A nanobody interface with the TnpV protein of Christensenella

The starting design is a nanobody (VHH) of 115 residues, modelled against a mostly helical surface of the Christensenella TnpV protein. The target sequence may represent only one domain.

Target sequence: MIELNYLEEADGTMKPLLEVKETILPLTKYGLMRKKFLKEQMSAVYLSLQVTDSLYEHCREVETRAQDMKERVKKDLRALSKPPETEDFMEMVAYQNGIDHQAEEMVLKEIVYSKEIPTITMKKE

Starting nanobody: EVQLVESGGGLVQAGESLRLSCAASGSTSRIVYTGWYRQPPGKQREGVAAIFSNGKLYYAESVKGRFAISKANAKNTVYLQMNSLRPEDTAVYYCKVATTDGDYWGQGTQVTVSS

Structure prediction before any mutation:
Amino acid sequence: MIELNYLEEADGTMKPLLEVKETILPLTKYGLMRKKFLKEQMSAVYLSLQVTDSLYEHCREVETRAQDMKERVKKDLRALSKPPETEDFMEMVAYQNGIDHQAEEMVLKEIVYSKEIPTITMKKE
Amino acid sequence: EVQLVESGGGLVQAGESLRLSCAASGSTSRIVYTGWYRQPPGKQREGVAAIFSNGKLYYAESVKGRFAISKANAKNTVYLQMNSLRPEDTAVYYCKVATTDGDYWGQGTQVTVSS
């Protein structure tokens, strides 16, 4: 749905603002994984989101929440398991990859592959 | 909104044990992990231990071997068993619950270990 709003120009004339909700930012990793998960494992929910035109918005919300949670988990894991004091680049990369892998495992389990649907505003007659 | 109730703090002698508990209630956002933090007198808050929803446990080096974190799923409660307590464990202990929608902190419970 495209909603029109208006702006007043300096000379007093009104110009329509076109609010376009189809700014196409492609879904990223977790959003795409959520979409695939719903389609393959929760097909009734997938269909419901499609027919209510909510699928993209849902997957975008999920990927944003998953990325936010991932960063929170990584920060806390670093606070409990401090990085090695090393000049070895590969040892530091292994540490950071380990933290990233642990955090990803949690966001996949709790957010991306969750069978719970976050509360969203549903459009109803 | 998650509400946290911490309990189990108090005054004990060095070498003794205490068990802290953190009961979560309210909104049922999915919990990703529950952790314990502490703030010693005049120092910054530091991490103590955490239990993740996949069962993985994490401990600060200073408490490994003495403290144990566990979860009672039926009560939505996390415990911190603190054994072999030392005067340097004296602090206000805080429960933190990290959910998919945000982080929540308890009010804190005082633990005092006398020599």

Residues are numbered sequentially along each chain, not by an antibody convention. The nanobody's V32, F52, N54 and Y58 cover a hydrophobic patch that includes the target's M69, V73, L77, L80 and M106. Its Y33, Y37 and K96 converge on target D76, R30 pairs with target E110 and E116, and CDR3 lies along target R72. All structures and effects on binding are computed, and are best read as plausible estimates rather than measurements. Each mutant is compared with the parent sequence, the best design up to that point.

1. I31F, in CDR1, leaves predicted binding about the same. Isoleucine and phenylalanine both only graze target E110, so the larger ring seems to find nothing to pack against. The parent sequence is kept.

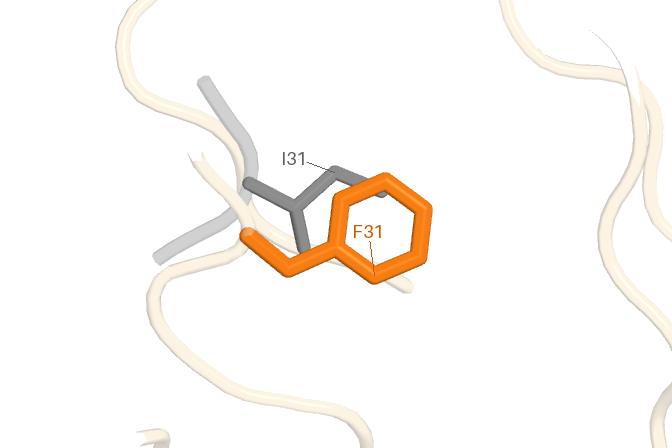
Close-up of I31F, with the old side chain gray and the new one orange; target residues, blue in these close-ups, are too distant to appear here. Each close-up shows one of several predicted models, with close polar atoms joined by dashes; some don't hold up in repeat predictions, and the text doesn't count them.

2. R30Q+V32T is expected to be a weaker binder and is set aside. Neutral Q30 loses the arginine's salt bridges to target E110 and E116 and makes no steady contact. T32 keeps the valine's packing on target M69, M106 and E110, but brings a hydroxyl beside the methionines. Lost charge pairing is a plausible cause, although these CDR1 swaps are not separated.

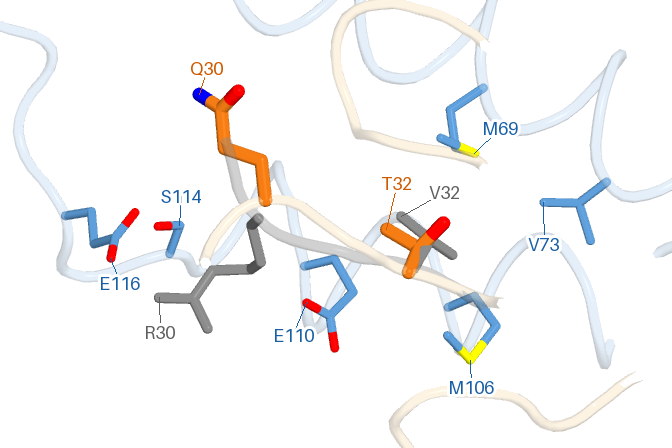
R30Q+V32T with target M69, M106, E110 and E116.

3. A98E+G102A, in CDR3, comes out ahead in the prediction and becomes the parent sequence. Where A98 had no steady contact, E98 packs and forms a salt bridge with target R72, despite the like charge of target D76 nearby. Position 102 still only brushes R72, though alanine may stiffen the loop. The binder's T100 gains a backbone hydrogen bond to R72, while V32 loses target M106, and Y33 loses target V73 and its hydrogen bond to D76. The gain belongs to the pair.

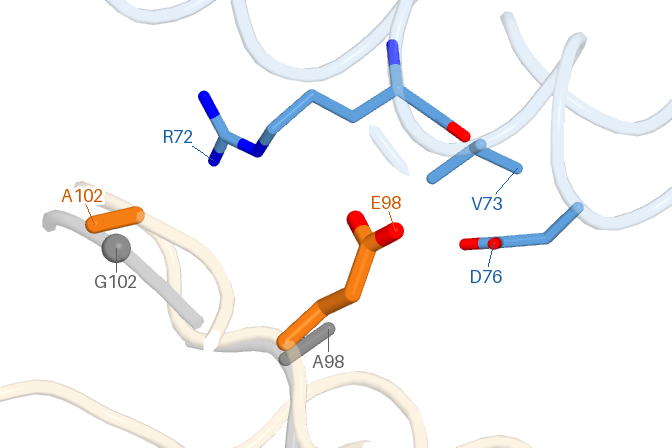
A98E+G102A with target R72, V73 and D76.

4. F52L+K56Y, in CDR2, falls behind in the prediction and is dropped. F52 spans target V73, L77 and M106, whereas leucine reaches only M106. Y56 trades the lysine's salt bridge with target E105 for packing on Q102. Elsewhere, the binder's D103 gains a salt bridge to target R72, but T100 loses its backbone bond there. Either swap could be responsible.

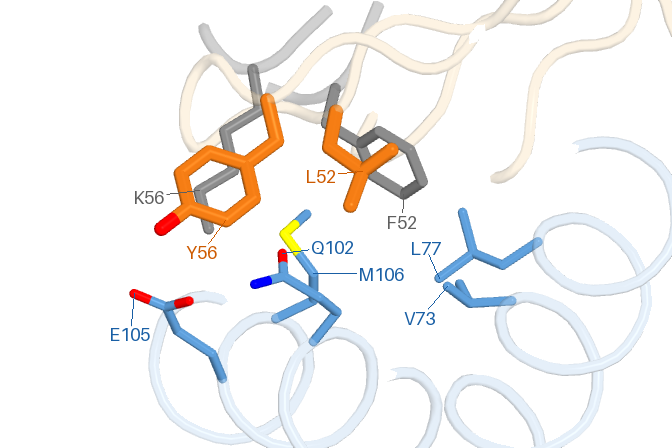
F52L+K56Y with target V73, L77, Q102, E105 and M106.

5. With S53D, the nanobody is expected to bind more weakly, so serine stays. Its CDR2 hydroxyl hydrogen-bonds to target E110. Aspartate removes that bond and sets one carboxylate beside another, so the penalty probably combines a lost donor with repulsion.

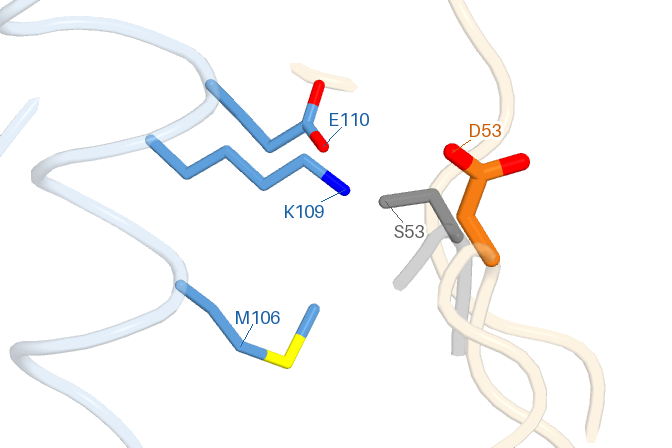
S53D with target M106, K109 and E110.

6. Y33F+E98R comes out behind in the prediction and is discarded. F33 keeps the packing on target D76 and adds L80. R98 forms a salt bridge with D76 and packs on target M69 and R72, but now faces R72 with a like charge. The binder's T99 and T100 both lose their backbone bonds to R72. Charge reversal may unsettle CDR3, though a contribution from F33 cannot be excluded.

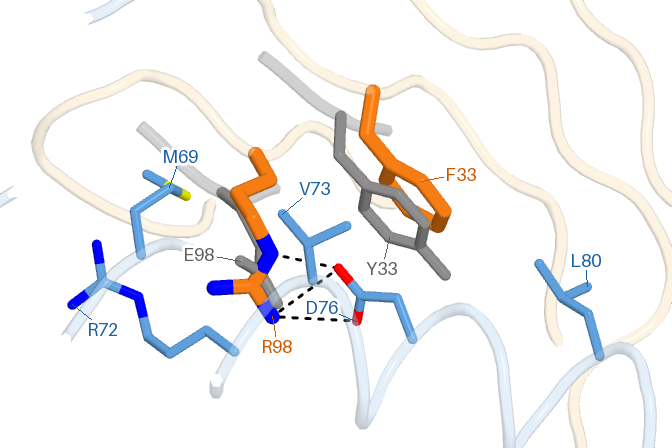
Y33F+E98R with target M69, R72, D76 and L80.

7. T34M is expected to be a stronger binder and is carried forward. Neither residue at this CDR1 position touches the target steadily, so the contacts do not explain the gain. The position commonly faces the core of a nanobody, where methionine might support the loop better.

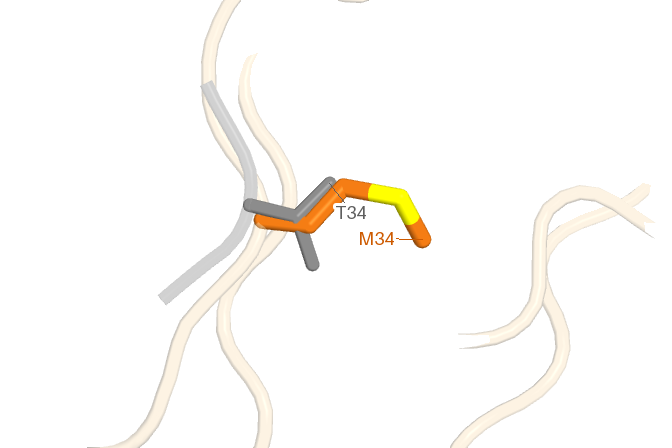
T34M, with no target residue close enough to be drawn.

8. For F52Y+T100L, the prediction is a weaker binder, and neither swap is kept. Y52 adds target V73 to the phenylalanine's contacts with L77 and M106, but the binder's Y58 loses target L80. In CDR3, L100 keeps the packing on target I111 and the backbone bond to R72, while replacing a hydrogen bond to R65 with packing. Adding a hydroxyl at the hydrophobic patch, or removing one beside R65, could account for the decline.

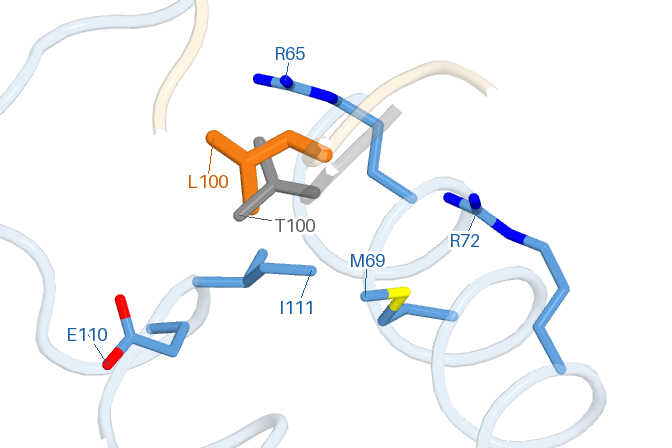
T100L with target R65, M69, R72 and I111.

9. D101E comes out level in the prediction, and the parent sequence stands. The CDR3 aspartate forms a salt bridge with target R65, whereas the longer glutamate only skims R65 and R72. That bridge appears dispensable, at least while the negative charge remains.

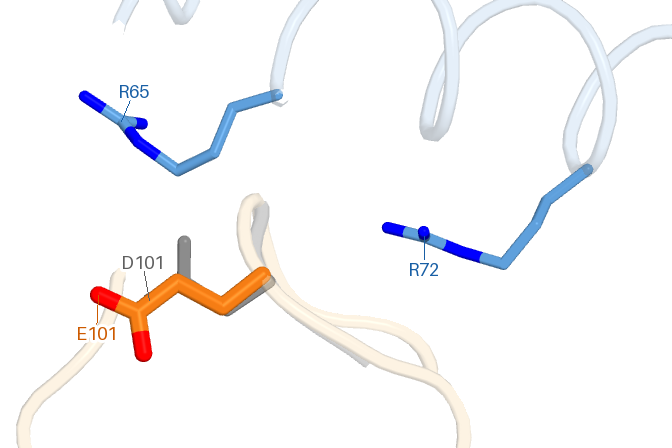
D101E with target R65 and R72.

10. E98S+A102V makes no clear difference to predicted binding and is not adopted. In this parent, E98 lies near target D76 without a steady bridge to R72. Serine removes the like charge and scarcely touches either residue, and V102 is as peripheral as alanine. The binder's D101 gains a backbone bond and D103 a salt bridge to R72. Glutamate at 98 thus seems replaceable in this setting.

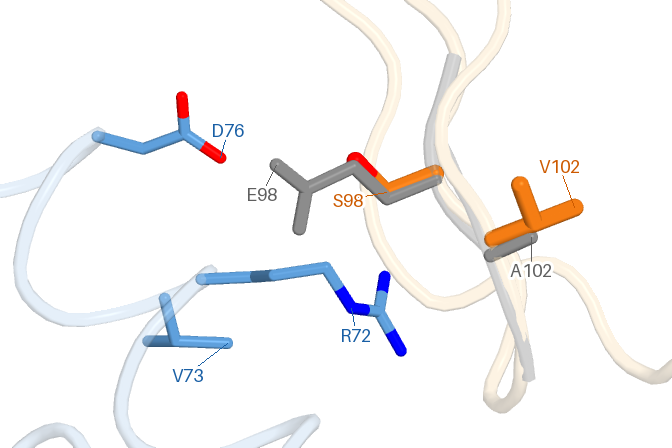
E98S+A102V with target R72, V73 and D76.

11. F52W+A102L is expected to be a weaker binder and is left out. Tryptophan extends the contacts at 52 from target L77 and M106 to V73 and D76. L102 still only grazes target R72, to which the binder's D101 gains a backbone bond. The broader contact brings no net benefit, perhaps because the indole crowds D76, although the leucine's effect is not isolated.

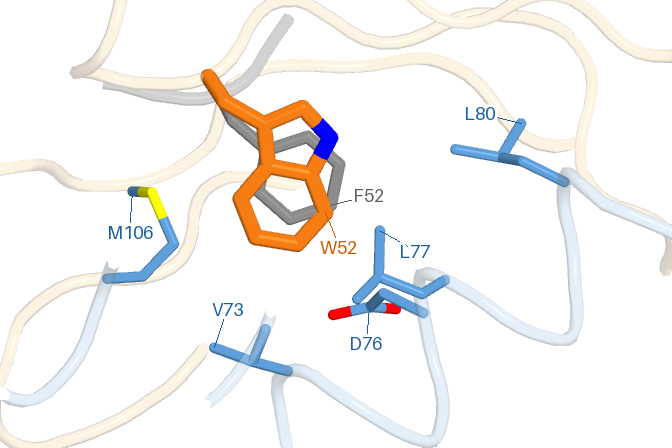
F52W with target V73, D76, L77, L80 and M106.

12. R30K is expected to bind about as well as the parent sequence, which is retained. Lysine preserves the salt bridge to target E110 and also packs against it. Together with the R30Q+V32T mutant, this suggests that positive charge matters more here than the shape of the group carrying it.

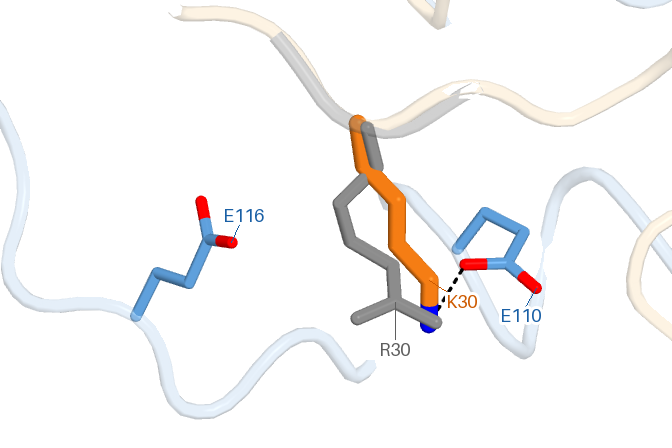
R30K with target E110 and E116.

13. A102H lands neither ahead nor behind in the prediction, and alanine stays. Histidine, like alanine, makes only glancing contact with target R72, which suggests that this side chain lies at the edge of the interface with room to vary.

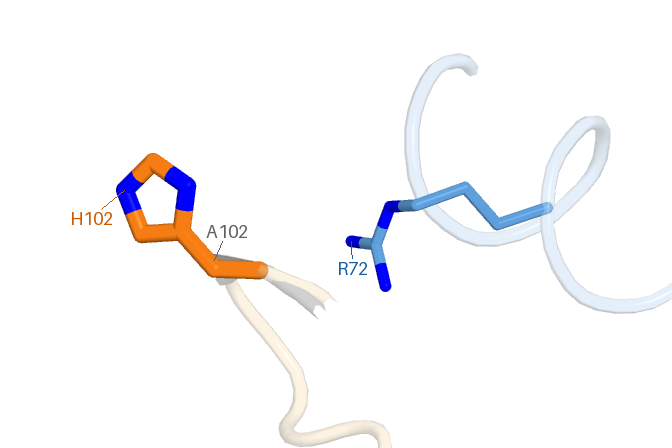
A102H with target R72.

14. Y33M comes out ahead in the prediction and enters the parent sequence. Both CDR1 side chains pack on target D76, and the tyrosine has already lost its hydrogen bond there. The differences appear in CDR3, where E98 now packs on D76 and A102 gains a backbone bond to target R72. A slender, flexible methionine may let that loop settle closer than a rigid ring does.

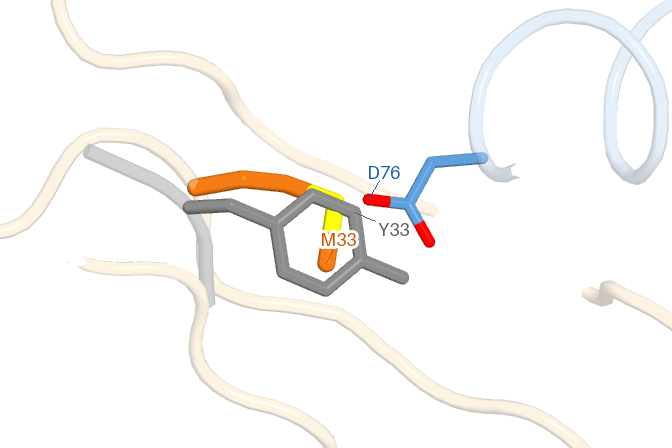
Y33M with target D76.

15. F52L alone leaves predicted binding essentially unchanged and is not taken up. The phenylalanine's contact with target L77 gives way to leucine packing on Q102 and M106. The binder's K56 gains a hydrogen bond to Q102 and K96 packs on target D76, while N54 loses M106. This points toward K56Y as the cost in the fourth mutant, but the parent sequence has changed since then.

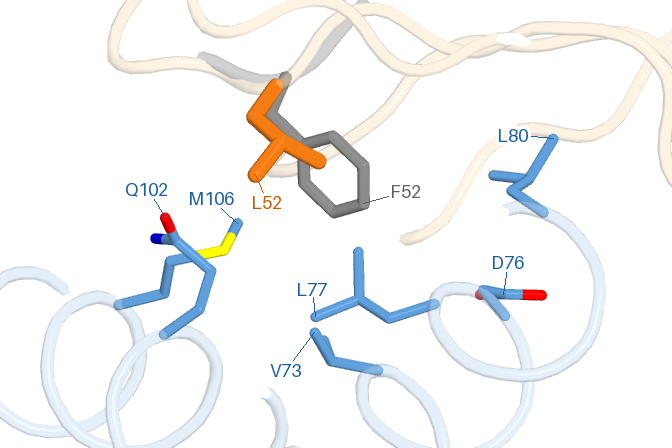
F52L with target L77, Q102 and M106.

16. M33I is expected to be a weaker binder, so methionine remains. Isoleucine packs on target V73 instead of D76. The CDR3 contacts that arrived with methionine, E98 on D76 and the A102 backbone on target R72, both disappear, as does the packing of N54 on target M106. Hydrophobicity alone seems insufficient, and the shorter, branched side chain probably fits less well.

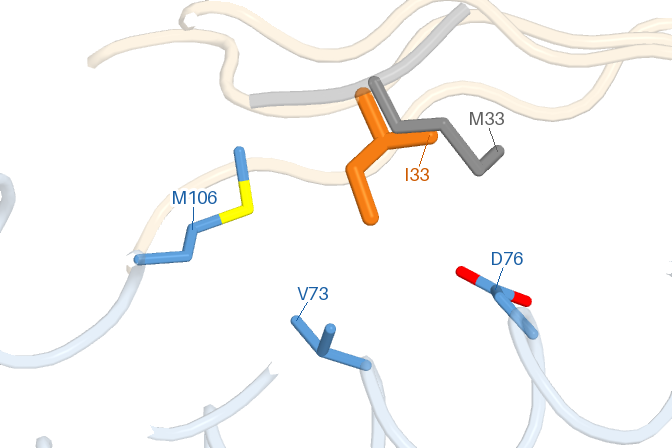
M33I with target V73, D76 and M106.

The best design overall is the fourteenth mutant, which carries Y33M+T34M+A98E+G102A. It comes out far ahead of the starting design in the prediction, and its interface is modelled with confidence.

Final nanobody: EVQLVESGGGLVQAGESLRLSCAASGSTSRIVMMGWYRQPPGKQREGVAAIFSNGKLYYAESVKGRFAISKANAKNTVYLQMNSLRPEDTAVYYCKVETTDADYWGQGTQVTVSS

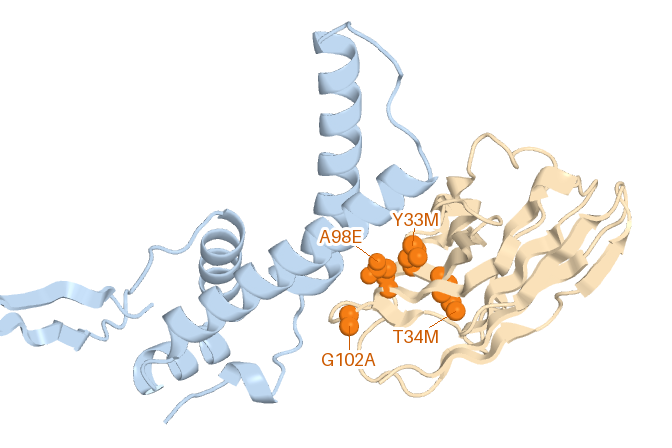
The final complex, with the target pale blue, the binder pale orange and the side chains that differ from the start as orange spheres.

The predictions favor a binder that engages both target R72 and D76. Methionine at binder position 33 packs on D76 and is preferred to tyrosine or isoleucine, while Y37 and K96, neither of them varied, supply a hydrogen bond and a salt bridge. CDR3 holds R72 through the backbone of T99, T100 and A102 and the carboxylate of E98, although serine at 98 is tolerated alongside V102. Methionine is also favored at 34, away from the target.

Near target E110, the predictions favor arginine or lysine at binder position 30 and serine over aspartate at 53. The hydrophobic patch is covered by V32, Y58 and a moderately sized nonpolar residue at 52, either phenylalanine or leucine. Positions 31, 101 and 102 allow some variation. The clearest things to avoid are an acid at 53 and isoleucine at 33. Arginine at 98, tyrosine or tryptophan at 52, leucine at 100 and loss of the positive charge at 30 or 56 also warrant caution, though each is disfavored only in combination with another swap.